# Reading a minibinder's interface with Immunity protein 26

The starting design is a 76-residue minibinder that rests its second and fourth helices against Immunity protein 26, possibly represented here by a single domain. All structures and binding outcomes below come from computation, not experiment.

Target: MHTTNYYNTFIEVSEDCPVFESEIPQQKGDNKSVALLQFEMISHNPYKYTSDEVLFNIYVLRNNLSPNQKEKEKFFSKGQACLRASPLGKRYGWGIHFDENGRMALYNLDSPEYQKLKGDISLTHLKAMRNKRR

Starting design: QEYREFLNGPVSEPEQRAVLRRAFREFIRDPDSISRDELRLFKAIARRIARLARSSPLAFLARRFLRFIDRRMREQ

This is the structural model for those sequences.
Amino acid sequence: MHTTNYYNTFIEVSEDCPVFESEIPQQKGDNKSVALLQFEMISHNPYKYTSDEVLFNIYVLRNNLSPNQKEKEKFFSKGQACLRASPLGKRYGWGIHFDENGRMALYNLDSPEYQKLKGDISLTHLKAMRNKRR
Amino acid sequence: QEYREFLNGPVSEPEQRAVLRRAFREFIRDPDSISRDELRLFKAIARRIARLARSSPLAFLARRFLRFIDRRMREQ
């Protein structure tokens, strides 16, 4: 079984993240984007869900499935893209902190809390994936 | 013009943030339209704000913009 969880980790915004300050993903139609669903679930529930829980919940929601253990095992039977690939850090300027239990919260690029986490040497530090390849 | 007035006079922290935000958004909007002289102006603005800012986030944002500008200058 694959996992997307991180522990004691701060994922900083991507090197080429194109915003001055964090932005909320905007809905551009009848359906919310994956980025907006991730934003809502994480930002409304700080330190409540792991990455696996967020990704599975969104998968269930977008495919109109009933959440159960059989579907979870199927979903994680193959590798899933981790939150380093999320537009939240790539495009919208959100840092993601994972605690010791893998539960996460979002932090504004332009906040004192972001700076505190960025400077915390006890954490693993990663950057969101770049938008452009070198 | 407004950027040059900024460079030569005292400015409040809200003004520092507003100028930095505008310059960054102009920089990002169309990467092929920014001349080398404009990059030098943006760099001067960001360097000044990095020196003046009393808050950690504003100083960080100014230094972040400098990294974007320096990267763009190396590509030209």

Helix 2 lies along a target loop containing Pro18, Val19, Phe20 and Glu21. Helix 4 reaches both that loop and the target's stretch from Leu109 to Lys118. Every mutation is in the binder, and each design is compared with the template, the best design so far.

## The helices facing the target loop

Should Leu20Trp + Arg21Ile go into the affinity-maturation round?

Result: No; the pair is predicted to undermine binding severely.

In helix 2, Leu20 and Arg21 both lean on target Phe20, and Arg21 forms a salt bridge with target Glu21. The mutant has no reliable placement. Tryptophan's bulk, the lost charge or both could be responsible.

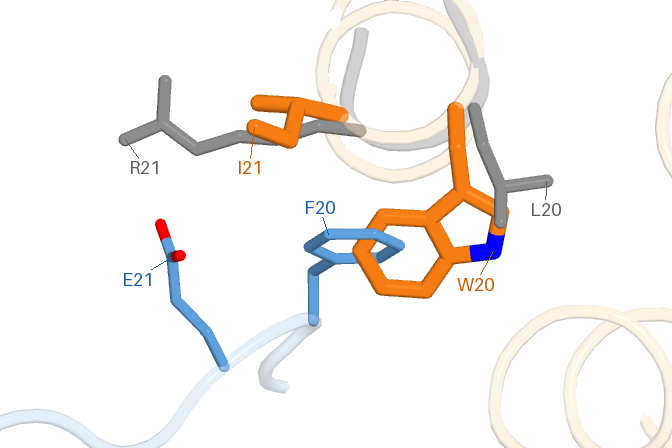
Leu20Trp + Arg21Ile overlaid on the template's pose near target Phe20 and Glu21, with old side chains gray, new ones orange and target residues blue. The close-ups each come from a single predicted structure, whose polar contacts are dashed; the discussion ignores those that don't recur across predictions.

Is this binder improved by Phe24Tyr + Phe60Tyr?

Result: It appears not; predicted binding worsens sharply.

Both rings keep their partners: target Pro18, Val19 and Phe20 for position 24 in helix 2, and target Leu109, Tyr114, Gln115 and Lys118 for position 60 in helix 4. Tyr24 even adds a hydrogen bond to the Pro18 backbone. However, binder Arg21, Ile28 and Leu61 lose packing against target Glu21, Pro18 and Asp110, respectively. Accommodating either hydroxyl may disturb the wider fit.

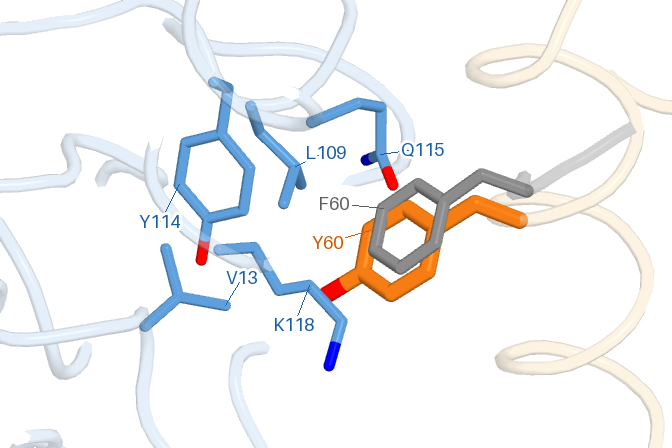
Phe60Tyr beside target Val13, Leu109, Tyr114, Gln115 and Lys118.

In which direction does Phe68Arg push binding?

Result: Steeply downward, the model predicts.

Phe68, in helix 4, lies against target Asp16. Arginine might seem a natural partner for that acid, yet no convincing complex emerges. The ring's packing probably matters more than a possible charge pair.

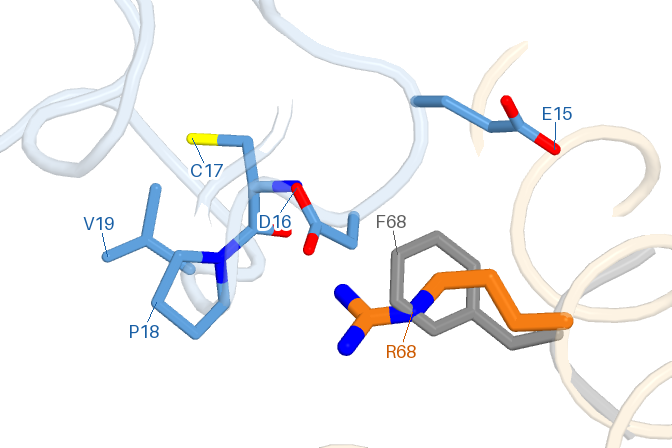
Phe68Arg overlaid on the template's pose beside target Glu15 through Val19.

## A binder loop

Quick sanity check on Ser33Gly: gain, loss, or wash?

Result: A predicted wash.

This loop position makes no lasting target contact as either residue, and glycine's extra flexibility seems tolerated. The template stays unchanged.

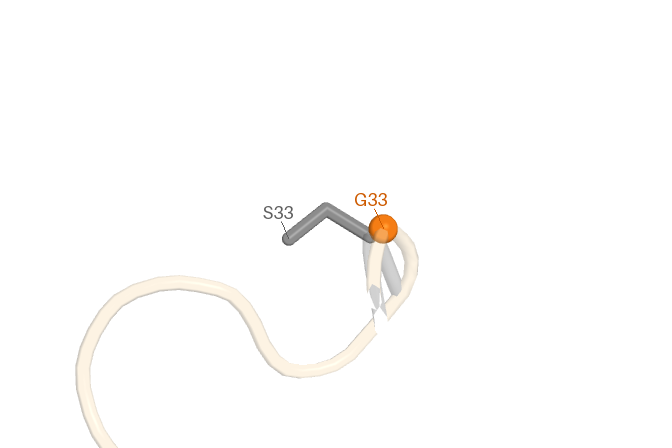
Ser33Gly, with no target residue close enough to draw.

## Around target Phe20 and the nearby acids

Should Arg17Glu + Arg71Tyr go into the affinity-maturation round?

Result: No; modelled binding suffers badly.

Arg17, in helix 2, packs against target Phe20 and forms salt bridges with target Glu21 and Asp110. Arg71, in helix 4, only grazes target Glu15. The mutant's position is uncertain. Glutamate facing acids suggests repulsion, though the tyrosine may contribute.

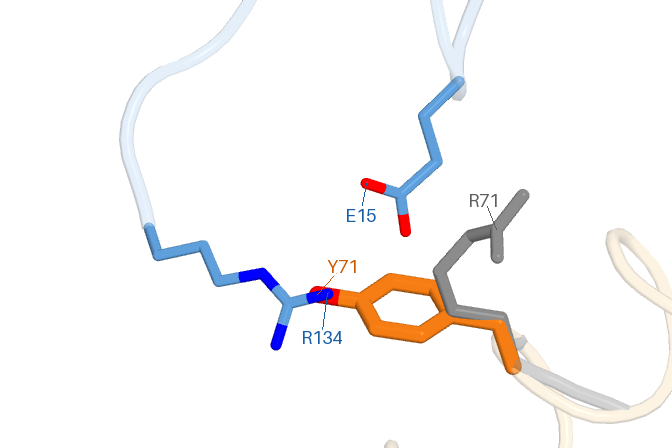
Arg71Tyr overlaid on the template's pose near target Glu15 and Arg134.

Is this binder improved by Arg17Lys + Phe24Ser?

Result: It appears not; computed binding is far weaker.

Lysine keeps the charge facing target Glu21 and Asp110, but serine removes the ring covering target Pro18 through Phe20. No dependable pose remains, and the pairing prevents a verdict on lysine alone.

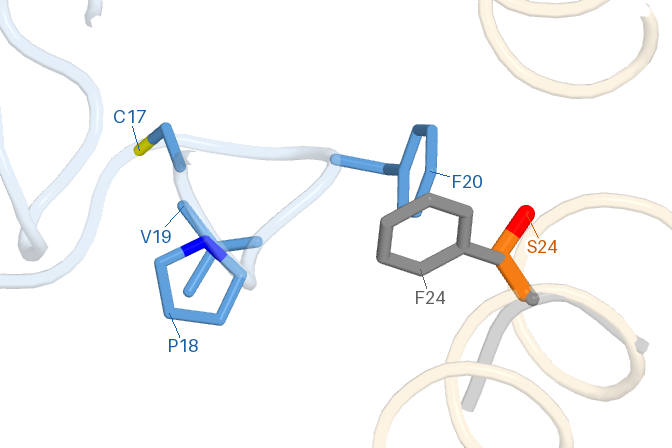
Phe24Ser beside target Cys17, Pro18, Val19 and Phe20.

In which direction does Leu61Ile push binding?

Result: Far downward, by prediction.

This helix 4 position still touches target Phe20 but trades target Asp110 for Leu109. Binder Pro57 picks up Asp110, while binder Arg17 loses its salt bridge to target Glu21 and Arg21 stops packing there. Branching closer to the backbone may shift how the helices sit.

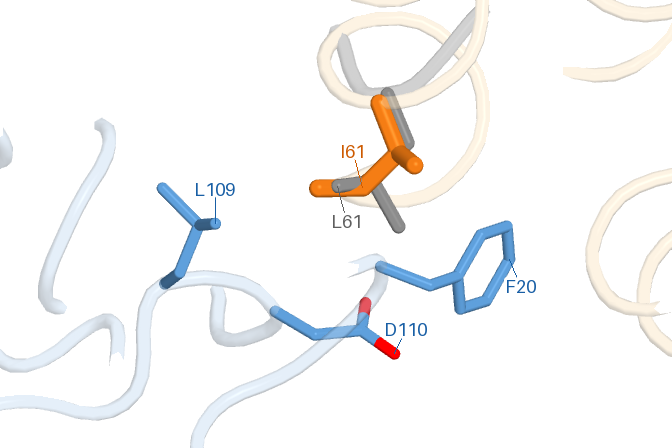
Leu61Ile beside target Phe20, Leu109 and Asp110.

## The binder's C-terminus

Quick sanity check on Gln76Leu: gain, loss, or wash?

Result: A predicted gain.

Neither side chain at this terminal position steadily touches the target, so direct contacts do not explain it. Gln76Leu joins the template. In this updated model, binder Leu61 also reaches target Leu109, Arg71 engages target Glu15, and Arg25 lacks its starting salt bridge to target Glu21.

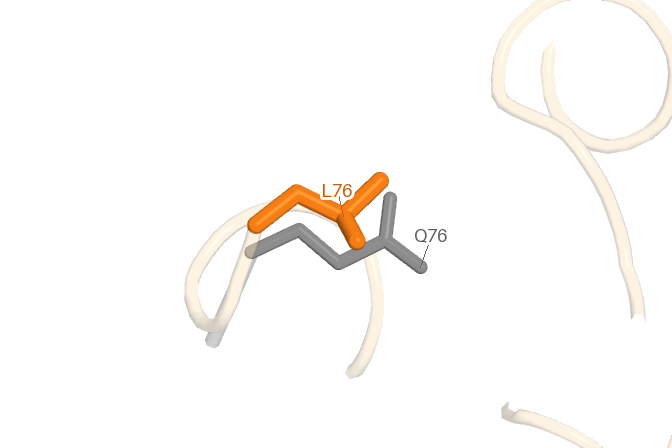
Gln76Leu, with no target residue near enough to show.

## The face of helix 2 and its neighbors

Should Phe24Ile go into the affinity-maturation round?

Result: No; it is expected to weaken binding greatly.

Isoleucine is hydrophobic too, but the model cannot place this design reliably. Taken with the serine and tyrosine designs, this suggests that target Pro18, Val19 and Phe20 favor a broad, flat, nonpolar ring.

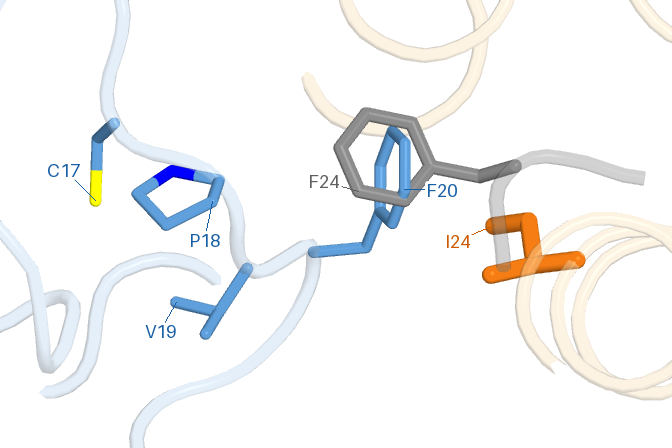
Phe24Ile beside target Cys17 through Phe20.

Is this binder improved by Leu20Tyr?

Result: It appears not; predicted binding falls steeply.

Leucine's contact with target Phe20 gives way to an uncertain pose. Like the earlier tryptophan, tyrosine may be too large for this spot.

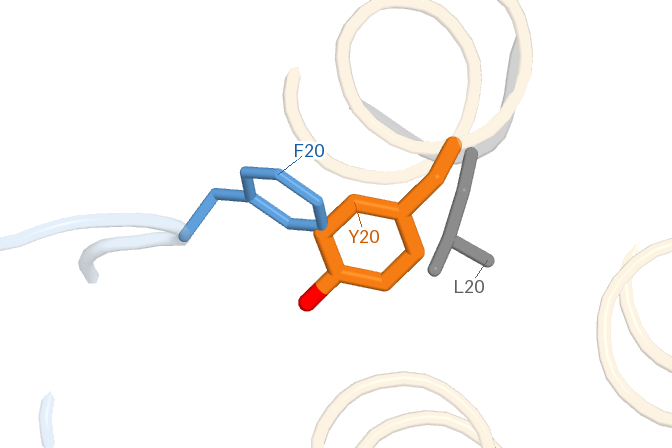
Leu20Tyr overlaid on the template's pose beside target Phe20.

In which direction does Arg17Gln + Ser56Tyr push binding?

Result: Sharply downward in the model.

Glutamine cannot form Arg17's salt bridges with target Glu21 and Asp110. Tyrosine adds bulk in helix 4, where Ser56 just brushes target Gln115. Either could explain why no trustworthy pose is found.

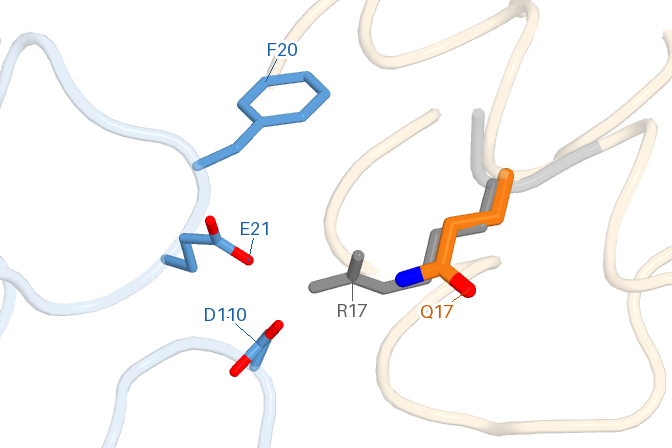
Arg17Gln beside target Phe20, Glu21 and Asp110.

Quick sanity check on Arg21Gln + Leu61Ala: gain, loss, or wash?

Result: A large predicted loss.

Glutamine removes a charge facing target Glu21, while alanine gives up most of the side chain packed against target Phe20, Leu109 and Asp110. The complex becomes uncertain, and the two effects cannot be separated.

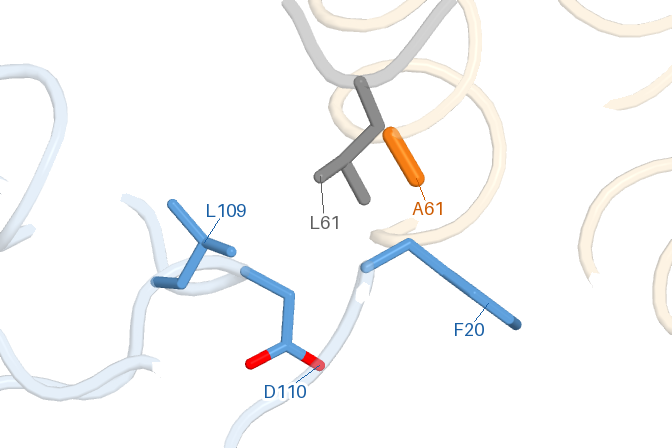
Leu61Ala beside target Phe20, Leu109 and Asp110.

## Along helix 4 and across the interface

Should Arg64Lys go into the affinity-maturation round?

Result: No; it is predicted to damage binding heavily.

Arg64 hydrogen-bonds to the backbone of target Cys17 and Val19. Lysine preserves the charge but yields no reliable pose, suggesting that arginine's reach and forked hydrogen-bonding tip matter.

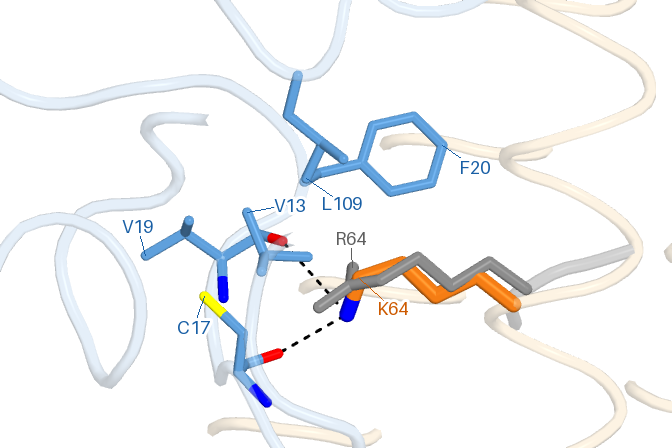
Arg64Lys beside target Val13, Cys17, Val19, Phe20 and Leu109.

Is this binder improved by Leu61Trp?

Result: It appears not; modelled binding is much worse.

Tryptophan replaces the leucine nestled against target Phe20, Leu109 and Asp110, and the binder no longer settles clearly. With larger, smaller and differently branched replacements all faring poorly, this site seems to select for shape.

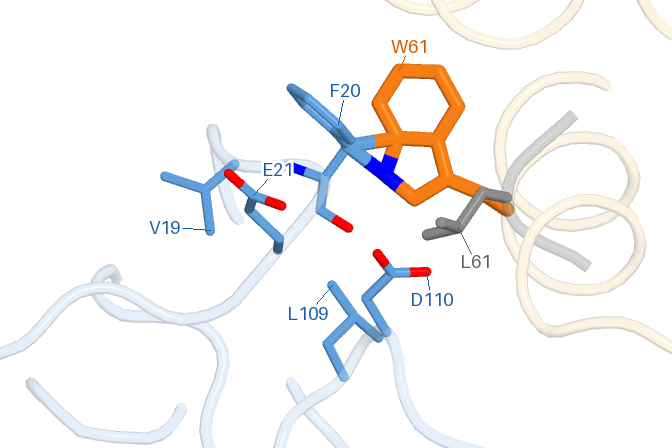
Leu61Trp beside target Val19, Phe20, Glu21, Leu109 and Asp110.

In which direction does Arg64Gln push binding?

Result: Strongly downward, as computed.

Glutamine can donate hydrogen bonds, but it is shorter and neutral, and its design has no credible placement. Like lysine, it probably cannot reproduce arginine's hold on the backbone of target Cys17 and Val19.

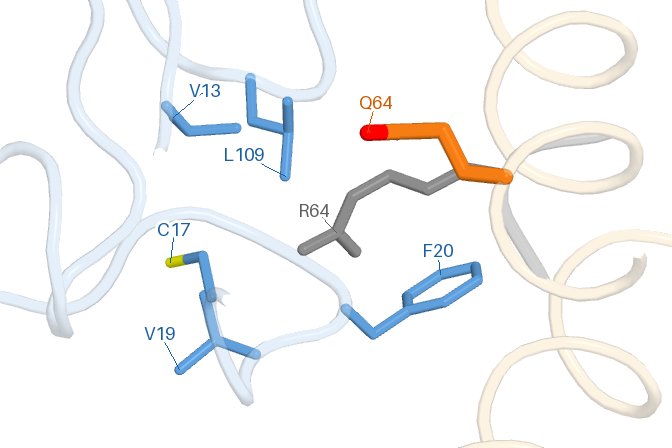
Arg64Gln overlaid on the template's pose near target Val13, Cys17, Val19, Phe20 and Leu109.

Quick sanity check on Arg71Asn: gain, loss, or wash?

Result: A wash, according to the prediction.

Asparagine gives up Arg71's salt bridge and backbone hydrogen bond with target Glu15. Binder Arg67 takes over bonding to that backbone, and binder Ser56 packs against target Gln115, which may compensate. The template keeps Arg71.

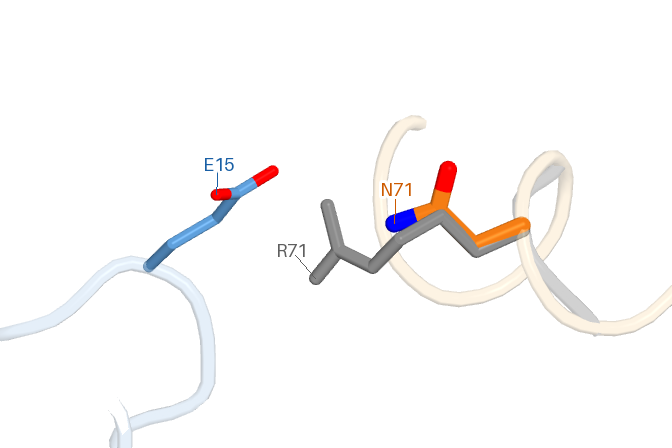
Arg71Asn beside target Glu15.

Should Arg25Tyr + Pro57Val go into the affinity-maturation round?

Result: Yes; the pair is predicted to boost binding.

In helix 2, Arg25 has no steady partner, whereas Tyr25 packs on target Val19 and Phe20 and hydrogen-bonds to the Phe20 backbone. In helix 4, Val57 keeps proline's contacts with target Ser111 and Pro112 and adds Asp110. Binder Arg64 replaces Leu61 against target Leu109, and binder Glu75 gains a salt bridge with target Arg134. Fuller coverage plausibly helps, though neither mutation can be credited alone. Both enter the template.

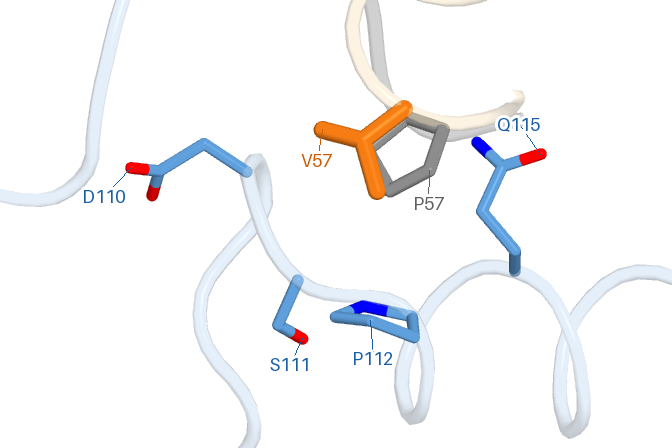
Pro57Val beside target Asp110, Ser111, Pro112 and Gln115.

Is this binder improved by Leu61Arg + Arg64Met?

Result: It appears not; predicted binding drops drastically.

Arg61 brings charge to a leucine site against target Phe20, albeit near Asp110. Methionine could pack on target Leu109 but cannot donate Arg64's hydrogen bonds. No reliable pose results, consistent with the sensitivity of both positions.

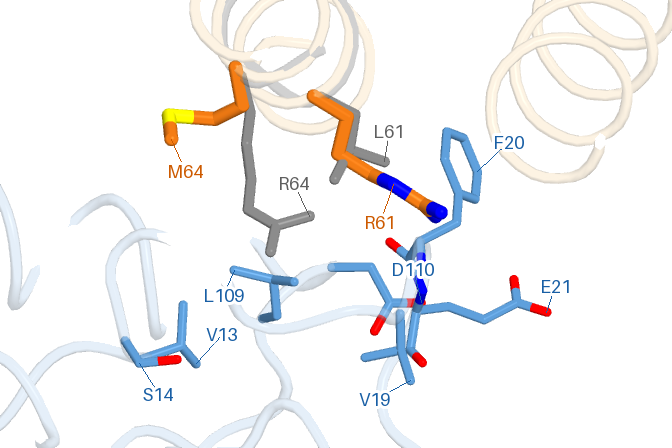
Leu61Arg + Arg64Met overlaid on the template's pose near target Val13, Ser14, Val19, Phe20, Glu21, Leu109 and Asp110.

## What the target asks of a binder

The best design overall carries Arg25Tyr + Pro57Val + Gln76Leu. It is predicted to bind better than the start, with a confidently modelled interface.

Final design: QEYREFLNGPVSEPEQRAVLRRAFYEFIRDPDSISRDELRLFKAIARRIARLARSSVLAFLARRFLRFIDRRMREL

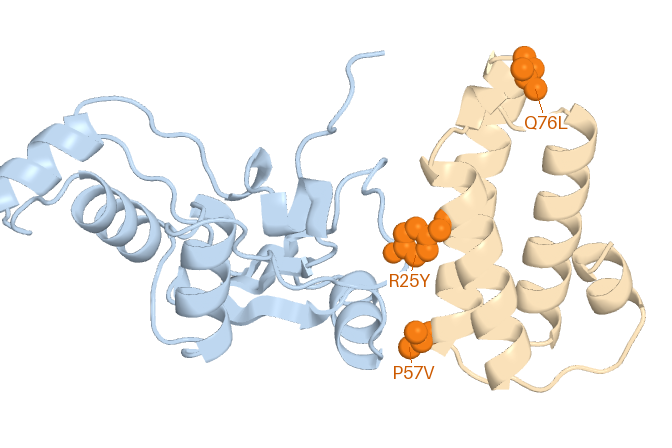
The final complex, with the target pale blue, the binder pale orange and side chains that differ from the start as orange spheres.

The predictions favor close nonpolar packing around target Phe20 and its loop: leucines at binder positions 20 and 61, and phenylalanine at 24. They also favor Arg64 against the loop's backbone and Phe68 against target Asp16. Single mutations support each of these choices.

Evidence from paired mutations is less direct. It favors keeping binder Arg17 and Arg21 opposite the target's acids, keeping Phe60 against the target's Leu109 to Lys118 stretch, and adding Tyr25 together with Val57. Binder positions 33 and 71 tolerate the changes tried, while Leu76 helps for reasons its contacts do not reveal.

The models argue against crowding the leucine sites, removing the aromatic rings, or assuming that a similar side chain will do. Even leucine to isoleucine at 61, or arginine to lysine at 64, carries a large predicted cost in binding.